# Interface mutations in a nanobody designed against an NLP/P60 protein

The target was an NLP/P60 protein from *Roseivivax marinus*.

Target sequence: MSWTDAWIGLRWHDRARGPEAYDCLGLYLAVLRHRLDIDLPDPAVRRAHASRAVAALAPSFARVDAPLEGDALLFRERPGRLHVGYALTASDMLHVHHEGQGSCIDRYTSPRWSSRLEGIYRPHA

Starting nanobody (binder), numbered sequentially: EVQLVESGGGLVQTGDSLRLSCAASGSISSRSAMAWFRQAPGKQRELVARVFTDGFANYADFAKVRFTISRDTAKQTVYLQMSSLRPEDTAVYYCAVLLPPVAYWGQGTQVTVSS

Backbone model:
């Protein structure tokens, strides 16, 4: 997984957009831009305002049933709180979580993540 | 523009310790992490450990107990202290400087652990 090596172990900070720290959306947008050359609008909102980010970004995505690299994996954490990961494979994502030890590759099909999956969204260029 | 030079590898026996060093020449961002990866013959390169400028470090599971990464930011140098070495630790060890999306790699230093 050579290209992901530069993206592992990055820190979480709310609204951070890199290069040494990101929030979950910031990491997704940065990886998407670098890997797939897709630039999406950045709503630049805090984690507490996730619904504003969803509303601003919804026109840029189509819901899909199975992931391909670059799809957004959207998770419900608790009321009003959402999390997003960058799909790598059918089972793995690259993401950074505020309670974690930095950005990492996780199996989103594991019970921890799959039970909270709201949907899989494919970006339009 | 960034060159990384590893040193400290060699042939050792099971149970021995080694300390690897890697110095970066040229200018690296003060926000870069430094890391060690390894590659055994016929295997994919894998992370051993990564350290940020403030000393926070991530380790692979196999390294958590036996290896310690550290850095001297002023010297742009990263170290890997390896202890209780085993034959399965035999690999080329690579130094890296990481700042997404960019990774710089050293030439590697061979570590061989005989039984």
């Amino acid at each position: 997984m050579s290209w992901t090596d530069a993206w592992i172990g990055l820190r979480w900070h709310d609204r951070a957009r890199g290069p040494e720290a990101y929030d979950c959306l910031g990491l997704y947008l940065a990886v998407l831009r670098h890997r797939l050359d897709i630039d999406l609008p950045d709503p630049a909102v805090r984690r507490a305002h996730a619904s504003r980010a969803v509303a601003a970004l919804a026109p840029s995505f189509a819901r899909v049933d199975a992931p391909l690299e670059g799809d957004a994996l959207l998770f419900r954490e608790r009321p009003g709180r959402l999390h997003v990961g960058y799909a790598l494979t059918a089972s793995d994502m690259l993401h950074v979580h505020h309670e974690g030890q930095g950005s990492c590759i996780d199996r989103y099909t594991s019970p921890r993540w799959s039970s909270r999956l709201e949907g899989i969204y494919r970006p339009h260029a | 523009e960034v060159q990384l030079v590893e040193s400290g590898g060699g042939l050792v026996q099971t149970g021995d310790s080694l300390r690897l060093s890697c110095a970066a020449s040229g200018s690296i961002s003060s926000r870069s992490a430094m890391a060690w990866f390894r590659q055994a013959p016929g295997k994919q390169r894998e992370l051993v450990a990564r350290v940020f400028t403030d000393g926070f470090a991530n380790y692979a599971d196999f390294a958590k107990v036996r290896f310690t990464i550290s850095r001297d930011t002023a010297k742009q140098t990263v170290y890997l202290q390896m202890s209780s070495l085993r034959p399965e630790d035999t690999a080329v060890y690579y130094c890296a400087v990481l700042l997404p999306p960019v990774a710089y790699w050293g030439q590697g230093t061979q570590v061989t652990v005989s039984s």

All structures and outcomes below came from computational prediction, not from experiment.

## Trial 1: T53S + V102T

With T53S + V102T in place, the target was predicted to be engaged better than by the starting binder. In CDR2, T53 had made no stable contact, whereas S53 hydrogen-bonded to target E20. CDR3 position 102 only grazed target A6, before and after. The new bond may explain the gain, although neither mutation was tested alone. This variant became the working design, the basis for subsequent trials.

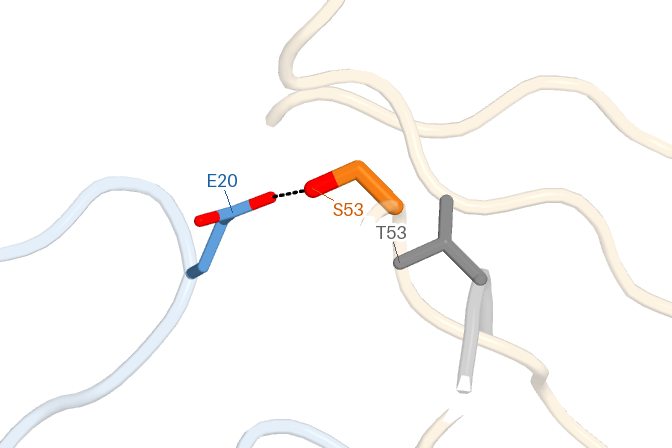
T53S beside target E20, with the old side chain in gray, the new one in orange and target residues in blue. Here and below, any dashes link polar atoms that lie close in one sampled model; the text goes by what most predictions agree on, which may be fewer bonds.

## Trial 2: R31F + F52Y

The R31F + F52Y variant was expected to bind more weakly than the working design. In CDR1, F31 retained arginine's contact with target P19 and added one with E20. In CDR2, F52 had rested against target L10, R11 and E20, while Y52 kept only R11 and hydrogen-bonded to the G9 backbone. Binder S53 lost its bond to target E20, a possible cause of the decline.

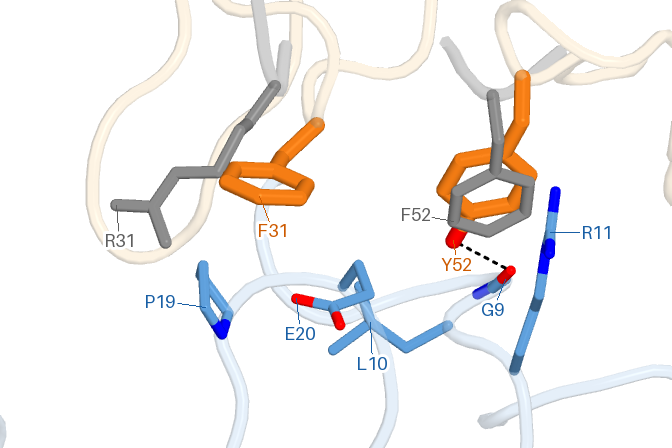
F52Y and R31F with target G9, L10, R11, P19 and E20.

## Trial 3: R50Y + S53N

Introducing R50Y + S53N weakened predicted binding sharply, and no reliable complex was modelled. In CDR2, R50 had hydrogen-bonded to the backbone of target I8 and lain against G9 and L10, while S53 had bonded to target E20. Tyrosine and asparagine can both donate hydrogen bonds, but their different reach may not have suited these partners.

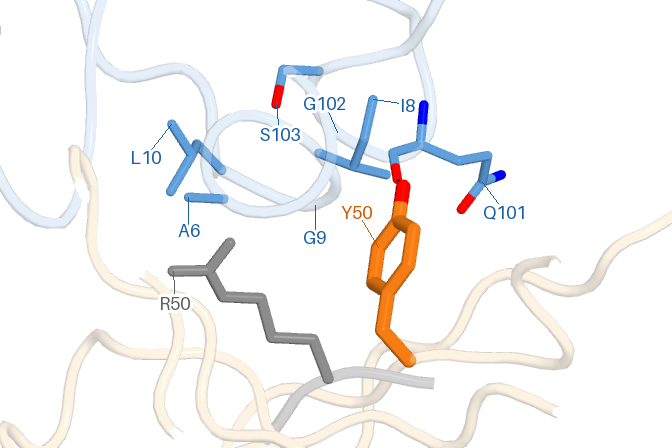
R50Y with target A6, I8, G9, L10 and Q101 to S103.

## Trial 4: R31F + Y59W

With R31F + Y59W, modelled engagement was far poorer than for the working design. F31 again touched target P19 and E20, and CDR2 residue W59 lost tyrosine's marginal contact with target Q101. Binder N58 gained contact with target G9 and a hydrogen bond to the Q101 backbone. These gains apparently did not offset the loss of binder R50's contact with target L10 and S53's bond to target E20.

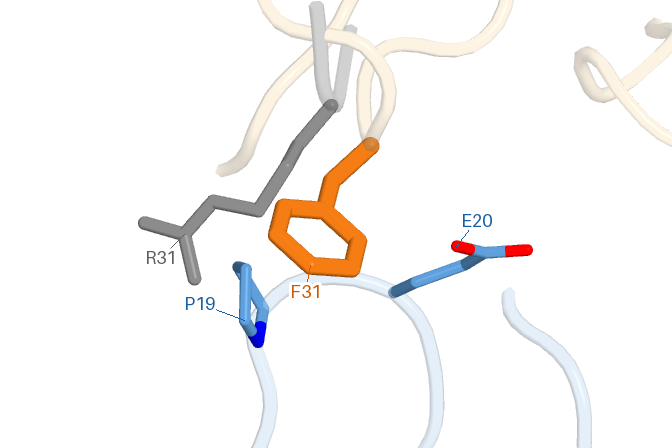
R31F with target P19 and E20.

## Trial 5: R31L + L98Y

The R31L + L98Y variant was predicted to bind far more weakly than the working design and could not be placed with confidence. R31 had contacted target P19, and L98 in CDR3 had only brushed D5 and A6 in a target helix. Tyrosine may have been too bulky there, but its effect was not isolated.

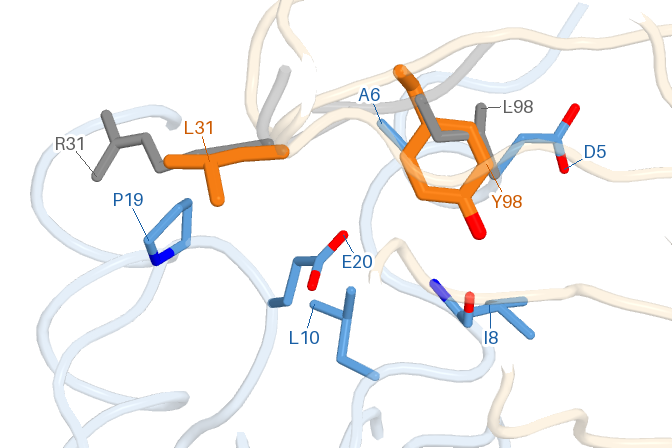
L98Y and R31L with target D5, A6, I8, L10, P19 and E20.

## Trial 6: Y59Q + P100W

When Y59Q + P100W was introduced, computed binding fell steeply and no dependable pose emerged. Y59 had been peripheral, just reaching target Q101, but P100 in CDR3 had sat against target W7 and L10. Proline supplies a compact nonpolar ring and restrains the loop, two properties that tryptophan could have disrupted.

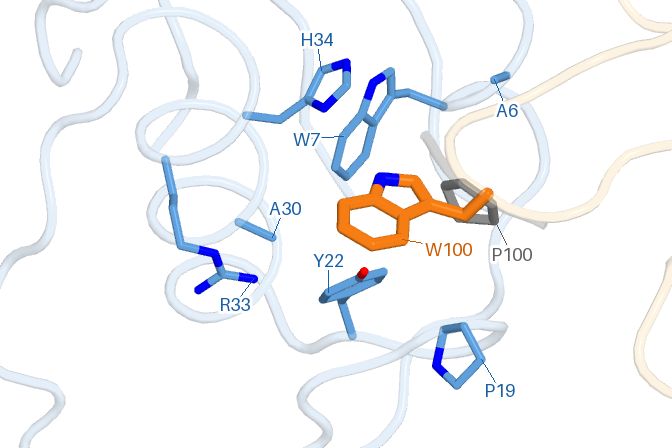
P100W with target A6, W7, P19, Y22, A30, R33 and H34.

## Trial 7: R50F + D54N

With R50F + D54N in place, predicted engagement was much worse than for the working design. The binder shifted, and F50 lay against target I8, G9, Q101 and G102 without arginine's backbone hydrogen bond. In CDR2, neutral N54 scarcely reached target R11, with which D54 had formed a salt bridge.

Binder S29 and R31 gained contacts with target E20, while binder R31, L47 and F52 lost target P19, I8 and E20, respectively. Removing two polar anchors probably let the binder slide.

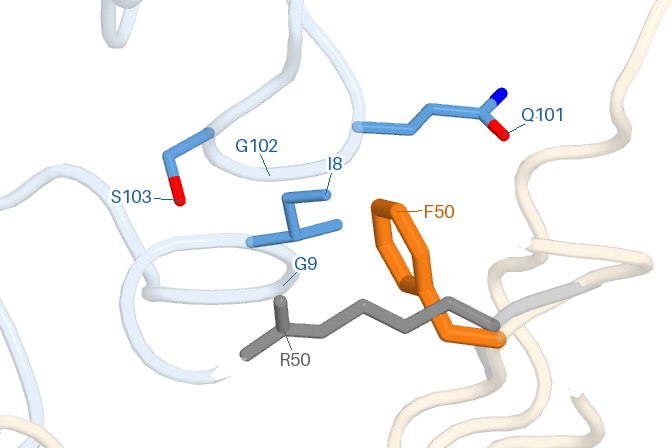
R50F with target I8, G9 and Q101 to S103, with the old binder superimposed on the new pose.

## Trial 8: R31A + D54E

The R31A + D54E variant was expected to bind much more weakly than the working design, and its position on the target was unresolved. Alanine removed most of the side chain that had met target P19. Glutamate preserved the charge that had paired with target R11, but its extra methylene may have misaligned the salt bridge.

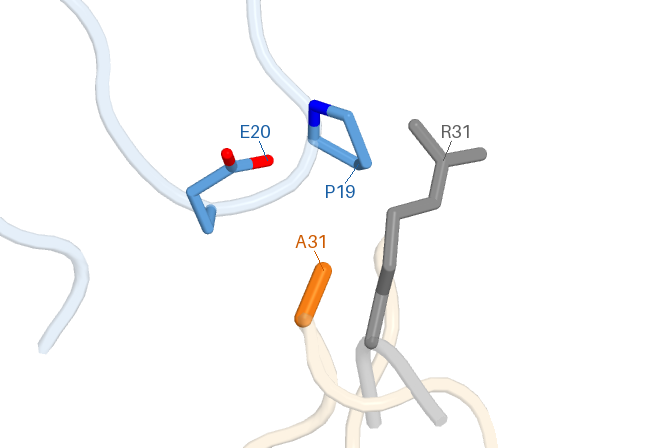
R31A with target P19 and E20.

## Trial 9: S29F + F52A

Introducing S29F + F52A weakened predicted binding. CDR1 position 29 made no lasting contact as either residue. A52 gave up phenylalanine's packing against target L10, R11 and E20, only skimming the last two. Binder R31 also lost target P19, and binder N58 lost its hydrogen bond to the target G9 backbone. These indirect losses may have mattered as much as removal of the ring.

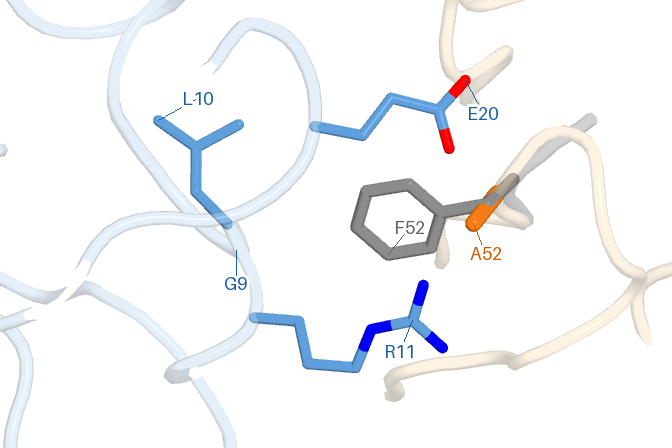
F52A with target G9, L10, R11 and E20.

## Trial 10: R31Y + F52W

With R31Y + F52W, the target was engaged far less well in the prediction than by the working design, and no credible pose was found. The original residues had contacted neighboring target surfaces, R31 at P19 and F52 at L10, R11 and E20. Two large rings might have crowded this region.

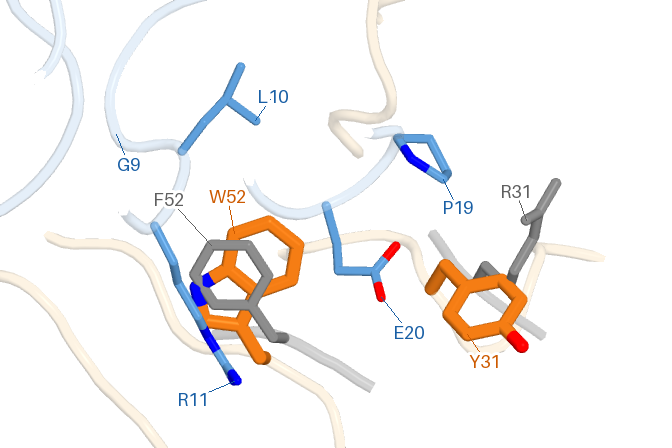
F52W and R31Y with target G9, L10, R11, P19 and E20.

## Trial 11: R31V + L99I

The R31V + L99I variant was predicted to bind far more weakly than the working design, with no trustworthy placement. R31 and CDR3 residue L99 had both rested on target P19. Valine and isoleucine are nonpolar but branch next to the backbone, which may have spoiled the fit around that proline.

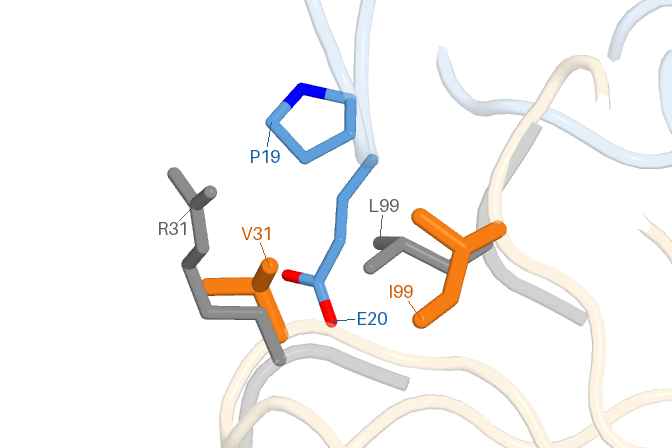
R31V and L99I with target P19 and E20.

## Trial 12: F52Y + P101A

Introducing F52Y + P101A greatly reduced predicted binding and left the pose uncertain. Tyrosine added a hydroxyl to the ring that had touched target L10, R11 and E20. Alanine removed the CDR3 proline ring that had met target W7 and H34. F52Y had retained a pose in trial 2, suggesting a role for P101A, although the accompanying mutations differed.

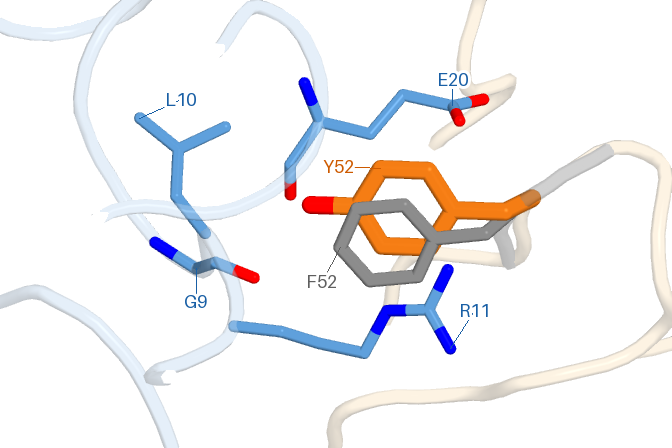
F52Y with target G9, L10, R11 and E20, with the variant superimposed on the earlier design's pose.

## Trial 13: F52W + Y59W

With F52W + Y59W in place, modelled engagement was worse than for the working design. W52 preserved the contacts with target L10, R11 and E20, and W59, like tyrosine, hardly touched target Q101. Binder R31 gained a salt bridge to target E20, but binder S53 lost its bond to that residue. Binder L47 and R50 also lost target I8 and L10, respectively, suggesting that the added bulk disturbed nearby packing.

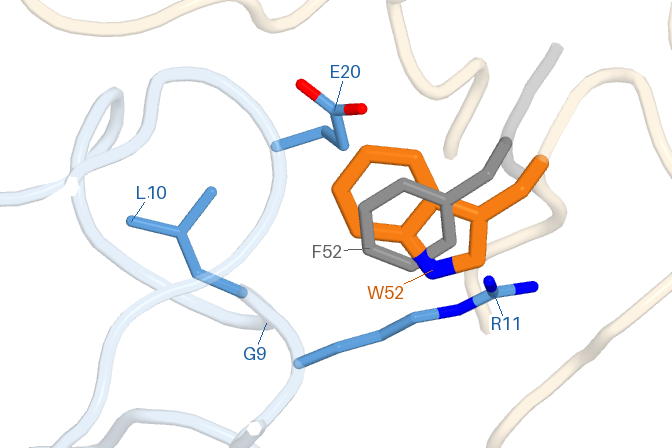
F52W with target G9, L10, R11 and E20.

## Trial 14: D54E + L99V

The D54E + L99V variant was expected to bind far more weakly than the working design and yielded no reliable complex. The acid that had paired with target R11 was lengthened, and the side chain that had touched target P19 was shortened. Both mutations were chemically conservative, so one or both sites may require a precise reach.

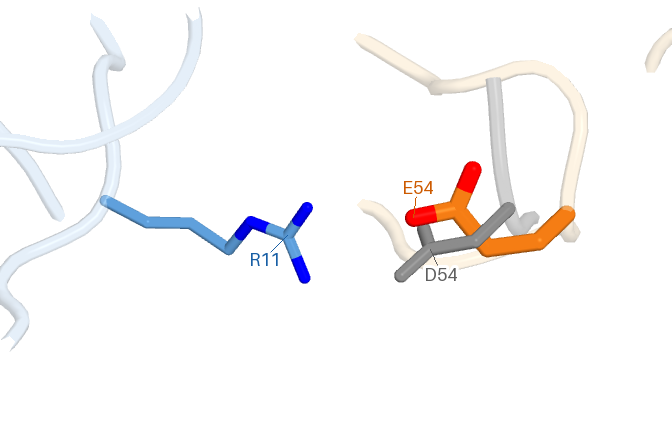
D54E with target R11, with the variant superimposed on the earlier design's pose.

## Trial 15: R31L + F52S

Introducing R31L + F52S improved predicted binding, and this variant became the working design. L31 maintained contact with target P19, a nonpolar ring suited to leucine. S52 abandoned phenylalanine's packing and only grazed target R11. Binder N58 gained contact with target G9 and a hydrogen bond to the Q101 backbone.

The same N58 contacts had appeared in trial 4, but this time the S53 bond and R50 packing survived. That combination may explain the improvement, which could not be assigned to either mutation alone.

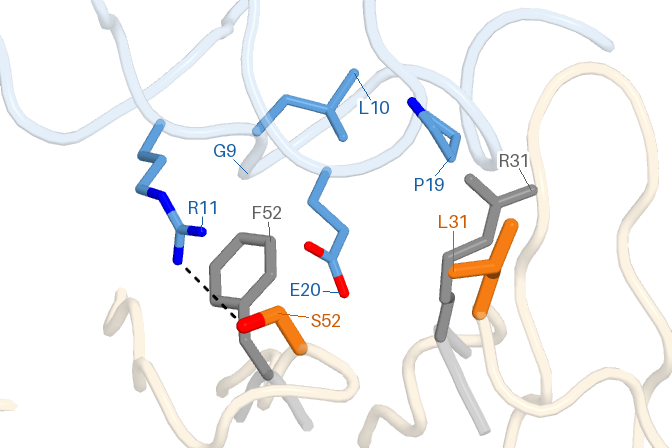
F52S and R31L with target G9, L10, R11, P19 and E20.

## Trial 16: S53H + P101T

With S53H + P101T, predicted engagement was far below that of the new working design, and the binder had no well-defined pose. Histidine replaced the small hydroxyl that had bonded to target E20, while threonine replaced the proline against target W7 and H34. Crowding in CDR2 or loosening of CDR3 could have been responsible.

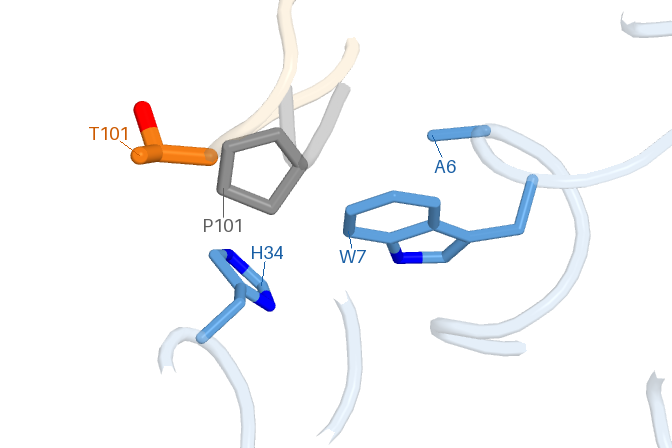
P101T with target A6, W7 and H34.

## Trial 17: L31E + D54Q

The L31E + D54Q variant was predicted to bind much more weakly than the working design. E31 still contacted target P19 but brought negative charge toward acidic E20. Q54, which just touched target E20, relieved aspartate's like-charge proximity to it but forfeited the salt bridge to target R11. That exchange was probably unfavorable.

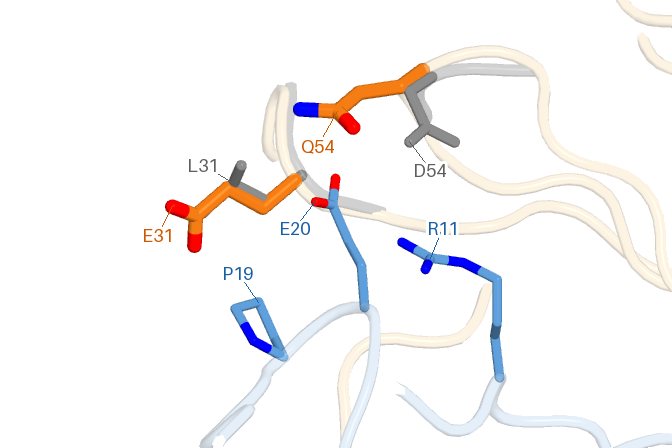
L31E and D54Q with target R11, P19 and E20.

## Final design and target preferences

The best design came from trial 15 and carried R31L + F52S + T53S + V102T. Its predicted binding was far better than that of the starting binder, with moderate confidence in the interface.

Final sequence: EVQLVESGGGLVQTGDSLRLSCAASGSISSLSAMAWFRQAPGKQRELVARVSSDGFANYADFAKVRFTISRDTAKQTVYLQMSSLRPEDTAVYYCAVLLPPTAYWGQGTQVTVSS

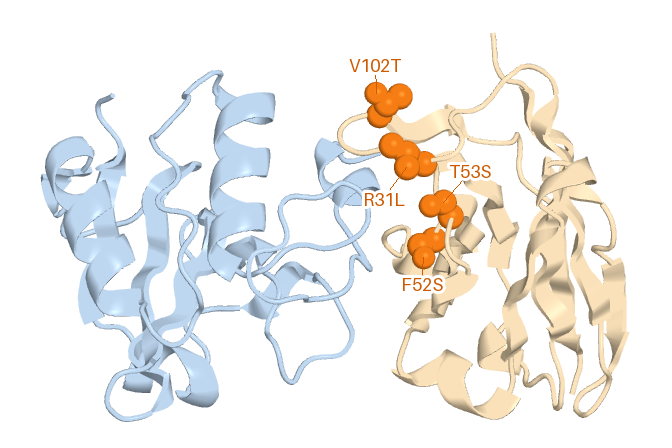
The final complex, with the target in pale blue, the binder in pale orange and side chains differing from the start as orange spheres.

The predictions favored precisely sized polar groups in CDR2. Binder R50 bonded to the backbone of target A6 and I8, S53 to target E20, and N58 to the backbone of target G9 and Q101. Binder D54 paired with target R11, against which binder F56 also packed. Position 52 did not need an aromatic ring, at least with serine there and leucine at 31.

Nonpolar contacts favored binder L31 and L99 on target P19, P100 on target W7 and L10, and P101 on target W7 and H34. Framework residues, never mutated, completed the interface: F37, R45, L47 and W105 covered target M1, D5 and I8, and K64 bonded to target Q101.

Because mutations were always paired, individual preferences remained inferences. The predictions argued against aromatics at binder positions 31 and 50, larger rings at 52, larger side chains at 53, lengthening or neutralizing D54, and replacing L99 or either CDR3 proline.